# Reviewing a minibinder against a HepT family toxin

The starting design is a 66-residue minibinder that lays two helices against a largely helical face of its target, a HepT family RNase toxin from a Pseudomonadota type VII toxin-antitoxin system.

Target sequence: MSDDVILAKAQSLERCVRRAREELAASADFAVDLTRQDAAILNVQRACELAVDIAFRLVRLNDLGAPATNRDAIDLLAAARMIDASLALSLKRMIGFRNVAVHQYIDLDITVVESVIRLGLDDLLAFSSVALRLSPNAG

Starting design: NKKNKLNLSPEERKDLKELVLELIMKAIEKAIEILKSGGGSPESKAEIAIYMTFIVKLMEFLEENF

A model of the two together, with the target as the first chain:
């Protein structure tokens, strides 16, 4: 049985990934469709934030310390071998993307955004799956 | 030009650079998978062309910003 908070956040994360992919797929020309770009970027941003939320809760539930930053939380999970090193690196890179998206929204290169949606969101989904399996009784 | 215009912490810049390199590698891997699975169809060739376009544009992004 998974933790109720982690389950709710994982479901929201999966919905955000789906919404971002839907906005890209529905666009005839994503590079000029500012409304769909905004919706897709917001959903990627939210998915990243939910992954961070899940990471912090796992650190707390497993008594792994007191992370000072989002990256610290990911590093603690990797040090405890709850996620492998490859996934930890991908998650930290996605945290970096989220910070760029918040900070440089208007100047964000659309090719990077499109590439993240097409190629990078599976790492967030992989993390949510790992988090659900890390609960007692989750498979 | 925008080569040094990202207003990010050094750590955030490093993470973004590494993300873009990872995306390039993922695009290459995807194109290779399509070729291995019999990538001769027009649909497969169009899909490979999409990933090749992303590789070129992501490399241009790196040159302009890093």
């Amino acid at each position: 049985m998974s933790d109720d908070v982690i389950l709710a956040k994982a479901q929201s994360l999966e919905r955000c990934v789906r919404r971002a992919r839907e906005e890209l797929a529905a666009s005839a020309d994503f590079a000029v469709d500012l409304t769909r770009q905004d919706a897709a970027i917001l959903n990627v941003q939210r998915a990243c934030e939910l992954a961070v939320d899940i990471a912090f809760r796992l650190v707390r539930l497993n008594d792994l310390g007191a992370p000072a930053t989002n990256r610290d939380a990911i590093d603690l999970l990797a040090a405890a071998r709850m996620i492998d090193a490859s996934l930890a690196l991908s998650l930290k890179r996605m945290i970096g993307f989220r910070n760029v998206a918040v900070h440089q929204y208007i100047d964000l290169d659309i090719t990077v955004v499109e590439s993240v949606i097409r190629l990078g969101l599976d790492d967030l989904l992989a993390f949510s799956s790992v988090a659900l399996r890390l609960s007692p009784n989750a498979g | 030009n925008k080569k040094n215009k990202l207003n990010l912490s050094p750590e955030e810049r490093k993470d973004l650079k590494e993300l873009v390199l990872e995306l390039i590698m993922k695009a290459i891997e995807k194109a290779i998978e399509i070729l291995k699975s019999g990538g001769g169809s027009p649909e497969s060739k169009a899909e490979i062309a999409i990933y090749m376009t992303f590789i070129v544009k992501l490399m241009e992004f790196l040159e302009e910003n890093f």

The binder's first helix sets Leu16, Leu19, Val20 and Leu23 against target Phe97, Val100, Val112, Val116 and Leu119, with salt bridges to target Arg71, Arg93 and Asp123 alongside. Its second helix covers the target from Asp109 to Leu119.

All structures and outcomes here are computational predictions from a structural model, plausible but not measured. Each variant is made from, and compared with, the best design so far, called the working design.

## 1. Positions 12 and 23

Glu12 to Lys with Leu23 to Trp makes binding far less likely, by the model. Glu12 originally touches target Asn99, while Leu23 nestles against target Ser115, Val116 and Leu119. The variant cannot be placed reliably, so crowding by the bulky indole is only a possible explanation.

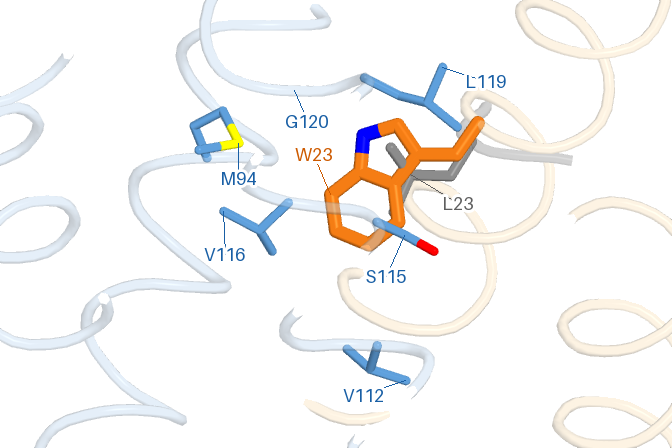
Leu23 to Trp near target Ser115, Val116 and Leu119, with the old side chain gray, the new one orange and target residues blue. Dashes in these pictures mark polar contacts in a single prediction; a bond that most other predictions lack is treated as absent in the text.

## 2. Positions 16 and 19

With Leu16 to Asp and Leu19 to Tyr, predicted affinity falls. Position 16 moves from target Val100 to Phe97, and Tyr19 adds target Met94 to leucine's partners, Arg93 and Phe97. The binder shifts, separating its Val20 from target Val112 and its Leu23 from target Leu119. A carboxylate beside a hydrophobic surface is plausibly costly, though the larger ring may also displace the helix.

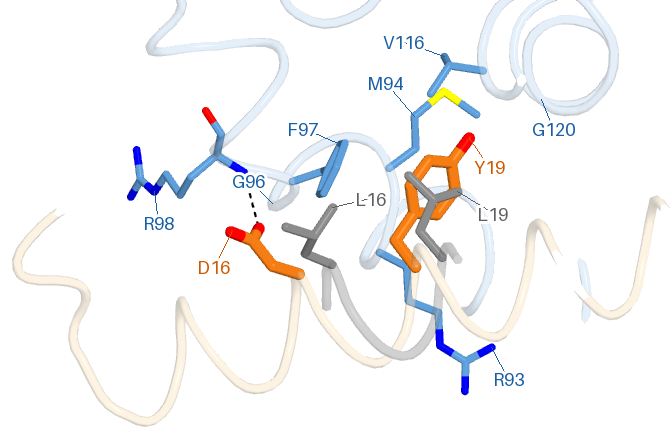
Leu19 to Tyr and Leu16 to Asp, with target Arg93, Met94 and Phe97.

## 3. Positions 16 and 18

Predicted affinity drops sharply for Leu16 to Thr with Glu18 to Arg. The shorter Thr16 only grazes target Val100, which leucine covers. Arg18 still lies against target Arg93, but a salt bridge gives way to neighboring positive charges. Either change could account for the loss.

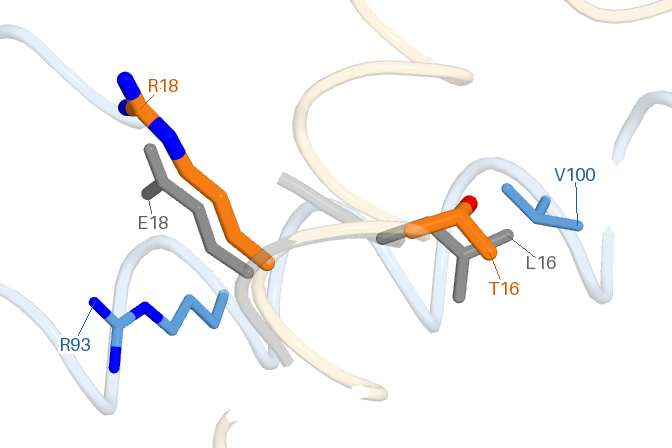
Glu18 to Arg and Leu16 to Thr, with target Arg93 and Val100.

## 4. Positions 18 and 19

Combining Glu18 to Gln and Leu19 to Ser leaves the design much less likely to bind, by the model. Gln18 keeps contact with target Arg93 but cannot form the salt bridge. Ser19 hydrogen-bonds to that arginine's backbone while giving up leucine's contact with target Phe97. The new bond seems poor compensation for the lost charge pairing and hydrophobic burial.

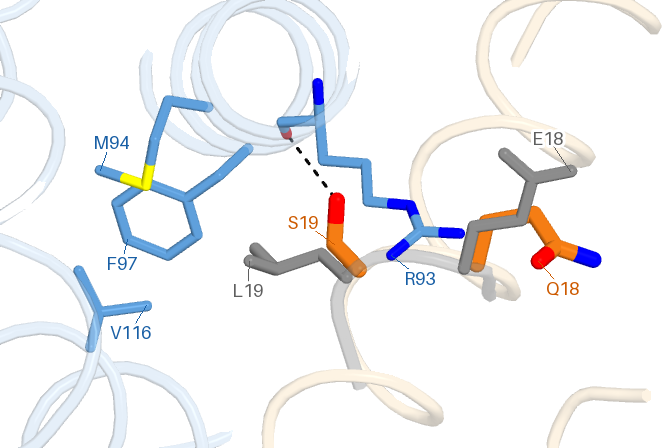
Leu19 to Ser and Glu18 to Gln, with target Arg93 and Phe97.

## 5. Positions 2 and 23

Lys2 to Glu together with Leu23 to Phe lowers predicted affinity. Position 2, in a loop, has no lasting target contact in either form. Phe23 retains target Ser115, Val116 and Leu119 and also reaches Gly120. The contacts do not explain the decline, although a rigid ring may fit less comfortably than leucine.

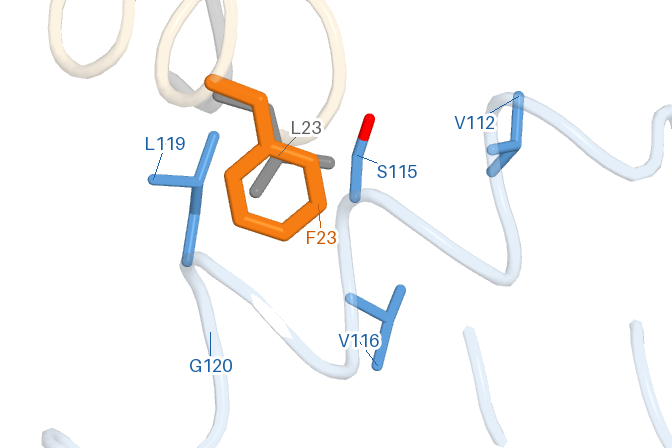
Leu23 to Phe, with target Ser115, Val116, Leu119 and Gly120.

## 6. Position 8

Leu8 to Gln leaves predicted affinity essentially unchanged. This loop residue trades nonpolar contact with target Val100 for a hydrogen bond to target Gln104. The position apparently accommodates either chemistry, and the working design keeps leucine.

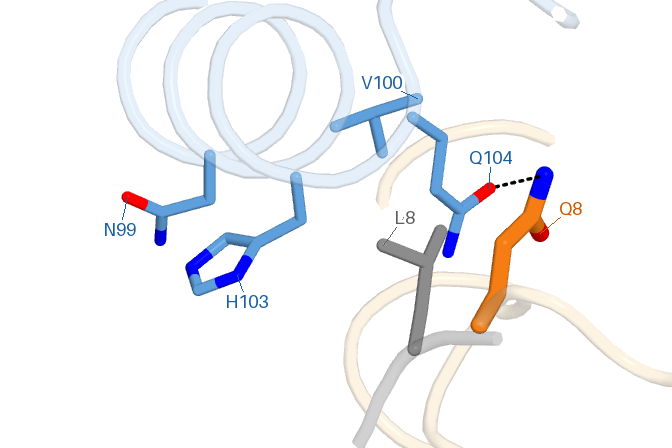
Leu8 to Gln, with target Val100 and Gln104.

## 7. Positions 20 and 51

The model finds binding far less likely after Val20 to Tyr and Tyr51 to Trp. Each keeps its partner, target Val112 and Leu119 respectively. Elsewhere, binder Leu58 loses target Thr111 and binder Phe61 loses target Asp109, suggesting that the added bulk unsettles the second helix.

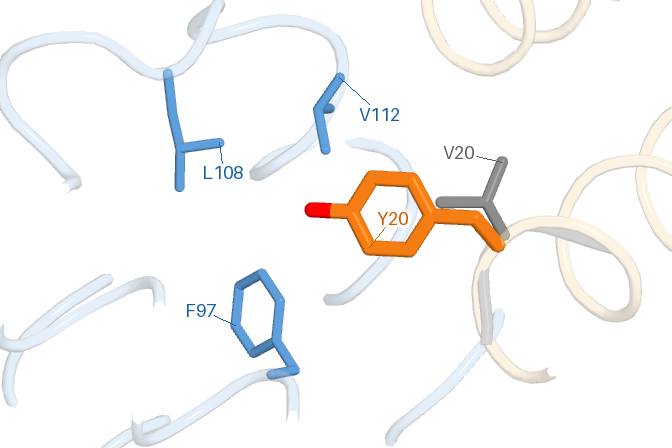
Val20 to Tyr, with target Phe97, Leu108 and Val112.

## 8. Positions 58 and 61

Predicted affinity declines with Leu58 to Asn and Phe61 to Arg, both on the second helix. Asn58 hydrogen-bonds to target Ser115 but loses leucine's packing against target Thr111 and Val112. Arg61 turns a contact with target Asp109 into a salt bridge, and it too leaves Val112. Covering that valine may be worth more than the new polar bonds.

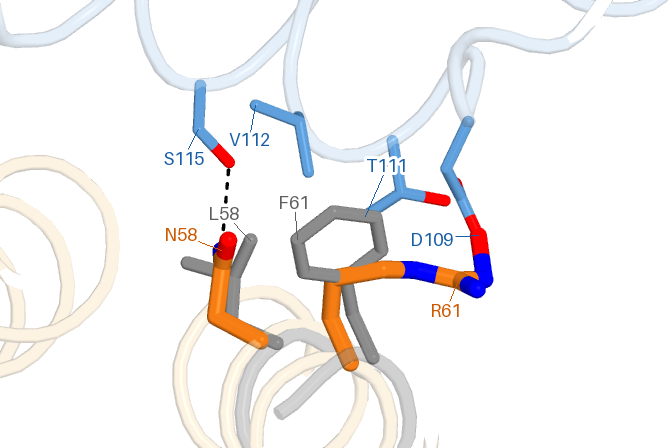
Leu58 to Asn and Phe61 to Arg, with target Asp109, Thr111, Val112 and Ser115.

## 9. Positions 12 and 57

Glu12 to Ala plus Lys57 to Val brings a large fall in predicted affinity. Ala12 no longer reaches target Asn99. Val57 keeps target Thr111 and touches Asp109, but lacks a positive charge to complement it. Binder Val20 also slips off target Val112, and binder Leu58 off Thr111, so the cost may be spread across both helices.

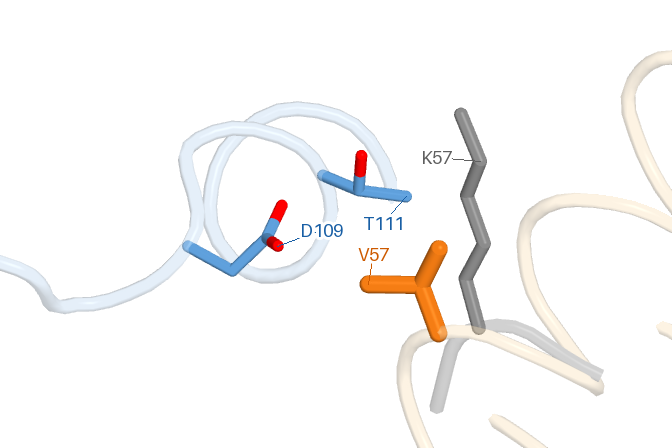
Lys57 to Val, with target Asp109 and Thr111.

## 10. Position 58

Leu58 to Tyr alone makes the design far less likely to bind, by the model. Leucine fits against target Thr111, Val112 and Ser115, whereas the tyrosine variant has no dependable bound arrangement. The long, polar-tipped ring is probably too large for this space.

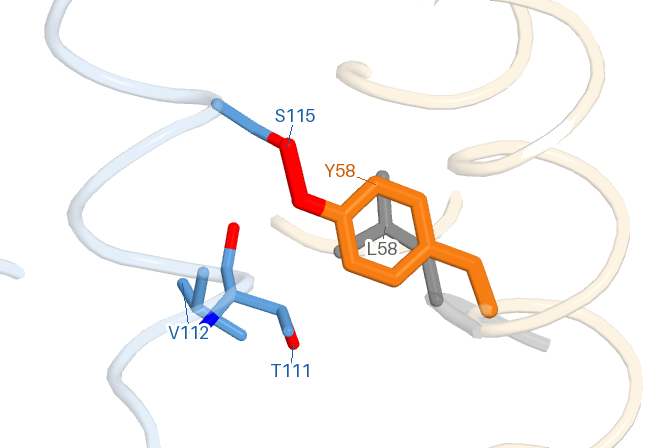
Leu58 to Tyr, with target Thr111, Val112 and Ser115.

## 11. Positions 16 and 23

For Leu16 to Thr with Leu23 to Ala, predicted affinity falls steeply. The leucines cover target Val100 and the patch around target Val116 and Leu119. The model cannot dock this variant with confidence, perhaps because shrinking both removes too much hydrophobic surface.

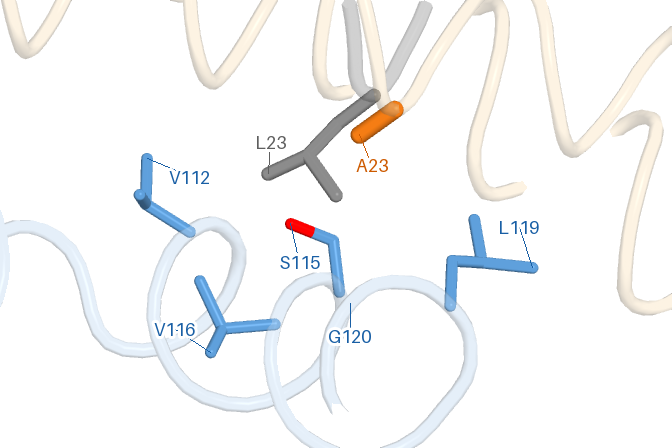
Leu23 to Ala, with target Ser115, Val116 and Leu119.

## 12. Positions 26 and 54

With Lys26 to Arg and Phe54 to Ile, predicted affinity rises. Arg26 preserves lysine's salt bridge to target Asp123, its packing against target Leu119 and its hydrogen bond to that residue's backbone. Phe54 rests on target Glu114 and Arg118, while Ile54 only brushes Ser115 and Arg118, and binder Ile50 now meets Arg118. Guanidinium may bond more favorably, or the smaller isoleucine may let the helix settle. Both replacements enter the working design.

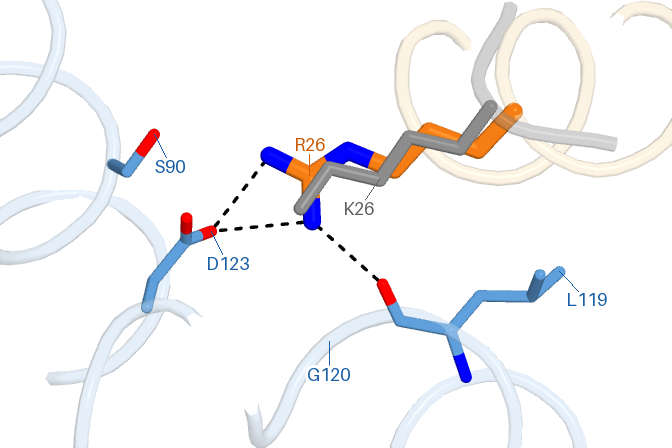
Lys26 to Arg, with target Leu119 and Asp123.

## 13. Positions 12 and 22

Glu12 to Lys with Glu22 to Leu holds predicted affinity about level. Position 12 skims target Asn99 and His103 in either form. Leu22 exchanges a salt bridge to target Arg93 for packing against it and Ser90, possibly an even trade. Neither replacement is kept, but lysine's tolerance here points toward Trp23 as the likelier problem in variant 1.

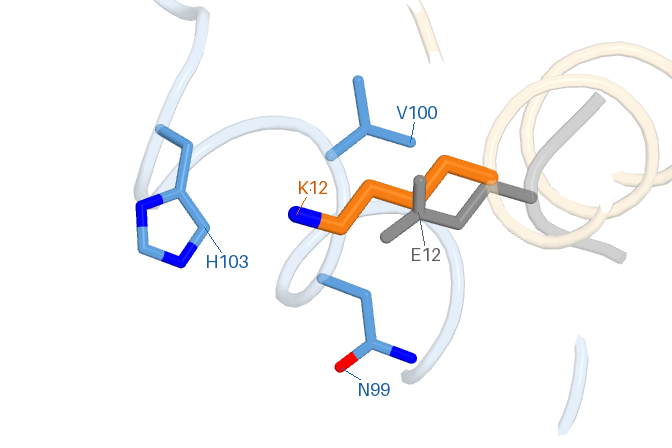
Glu12 to Lys, with target Asn99, Val100 and His103.

## 14. Position 11

Glu11 to Gln makes binding more likely, by the model. Although Glu11 pairs with target Arg71 in the starting design, it has no persistent contact in the working design. Gln11 lies against that arginine, while binder Leu16 loosens from target Val100. A neutral amide may sit more easily among the binder's neighboring acids. Gln11 is carried forward.

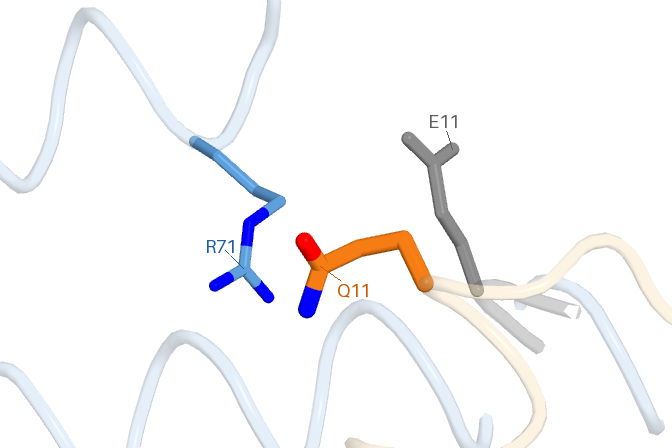
Glu11 to Gln, with target Arg71.

## 15. Positions 15 and 26

Predicted affinity goes down with Asp15 to Thr and Arg26 to Asn. Thr15 keeps target Gly96 and adds Arg93, but loses the salt bridge to target Arg71. Asn26 retains the packing and backbone bond at target Leu119 without the bridge to target Asp123. Losing these charge pairs is a likely cause, though their shares cannot be separated.

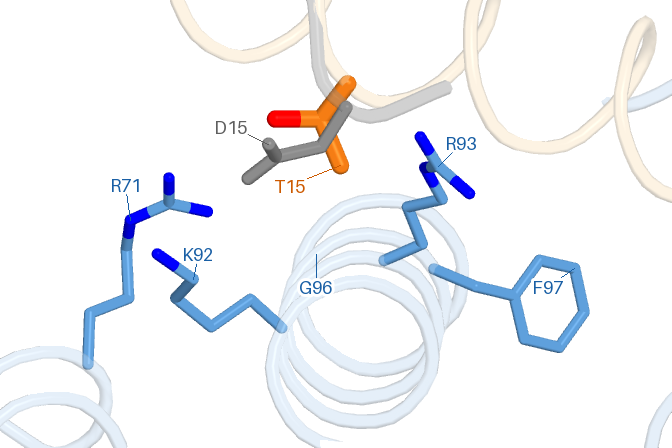
Asp15 to Thr, with target Arg71, Arg93 and Gly96.

## 16. Positions 11 and 19

After Gln11 to Leu and Leu19 to Gln, the design is much less likely to bind, by the model. Gln11 contacts target Arg71, and Leu19 sits among target Arg93, Met94 and Phe97. No trustworthy complex emerges for the variant. Burying an amide in that largely nonpolar niche is a plausible cause.

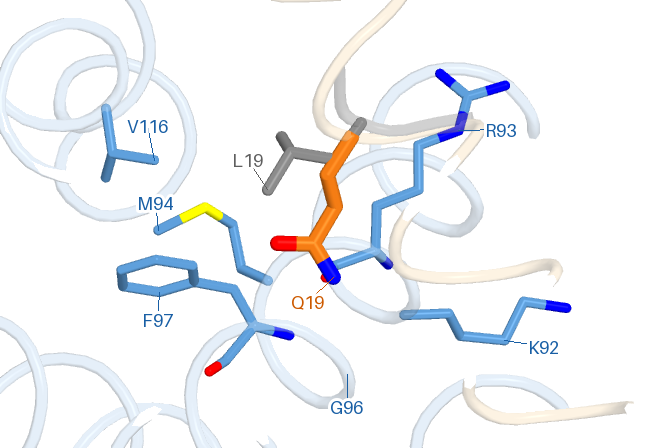
Leu19 to Gln, with the variant laid onto the earlier design's pose beside target Arg93, Met94 and Phe97.

## 17. Positions 12 and 16

Glu12 to Asp with Leu16 to Tyr raises predicted affinity. Glu12 simply touches target Asn99, whereas Asp12 also hydrogen-bonds to it and forms a salt bridge with target Arg71. Leu16 makes only glancing contact with target Val100 and Val112, while Tyr16 packs against both and against Phe97. Better polar geometry and fuller hydrophobic coverage could each contribute, and both replacements are kept.

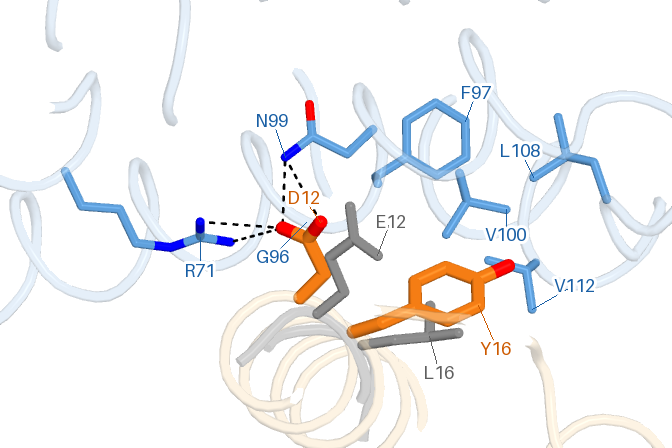
Leu16 to Tyr and Glu12 to Asp, with target Arg71, Phe97, Asn99, Val100 and Val112.

## What the target wants

Variant 17 is the best design, combining Gln11, Asp12, Tyr16, Arg26 and Ile54. Its interface is modelled with confidence, and its predicted affinity is far above the starting design's.

Final design: NKKNKLNLSPQDRKDYKELVLELIMRAIEKAIEILKSGGGSPESKAEIAIYMTIIVKLMEFLEENF

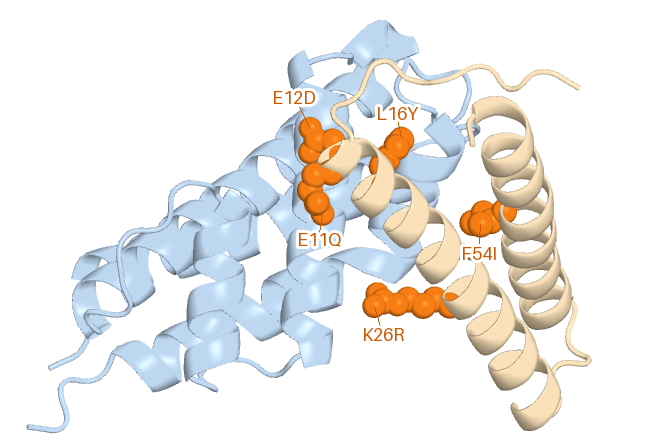
The final complex, with the target pale blue, the binder pale orange and side chains that differ from the start as orange spheres.

The predictions favor a closely fitted hydrophobic center. In the binder, that means leucine at 19 against target Met94 and Phe97, leucine at 23 against target Val116 and Leu119, and Val20, Leu58 and Phe61 around target Val112. Position 16 has room for tyrosine spanning target Phe97, Val100 and Val112.

Around this center, the model prefers binder acids at 12 and 15 and glutamine at 11 facing target Arg71, glutamate at 18 facing target Arg93, and arginine at 26 facing target Asp123. Binder positions 8 and 22 appear more permissive.

The predictions argue against aromatic rings at binder positions 20, 23 and 58, small or polar substitutes for the central leucines, and giving up packing merely to gain a hydrogen bond. Most of these preferences rest on paired replacements; only the benefit of Gln11, the tolerance of Gln8 and the cost of Tyr58 are seen in isolation.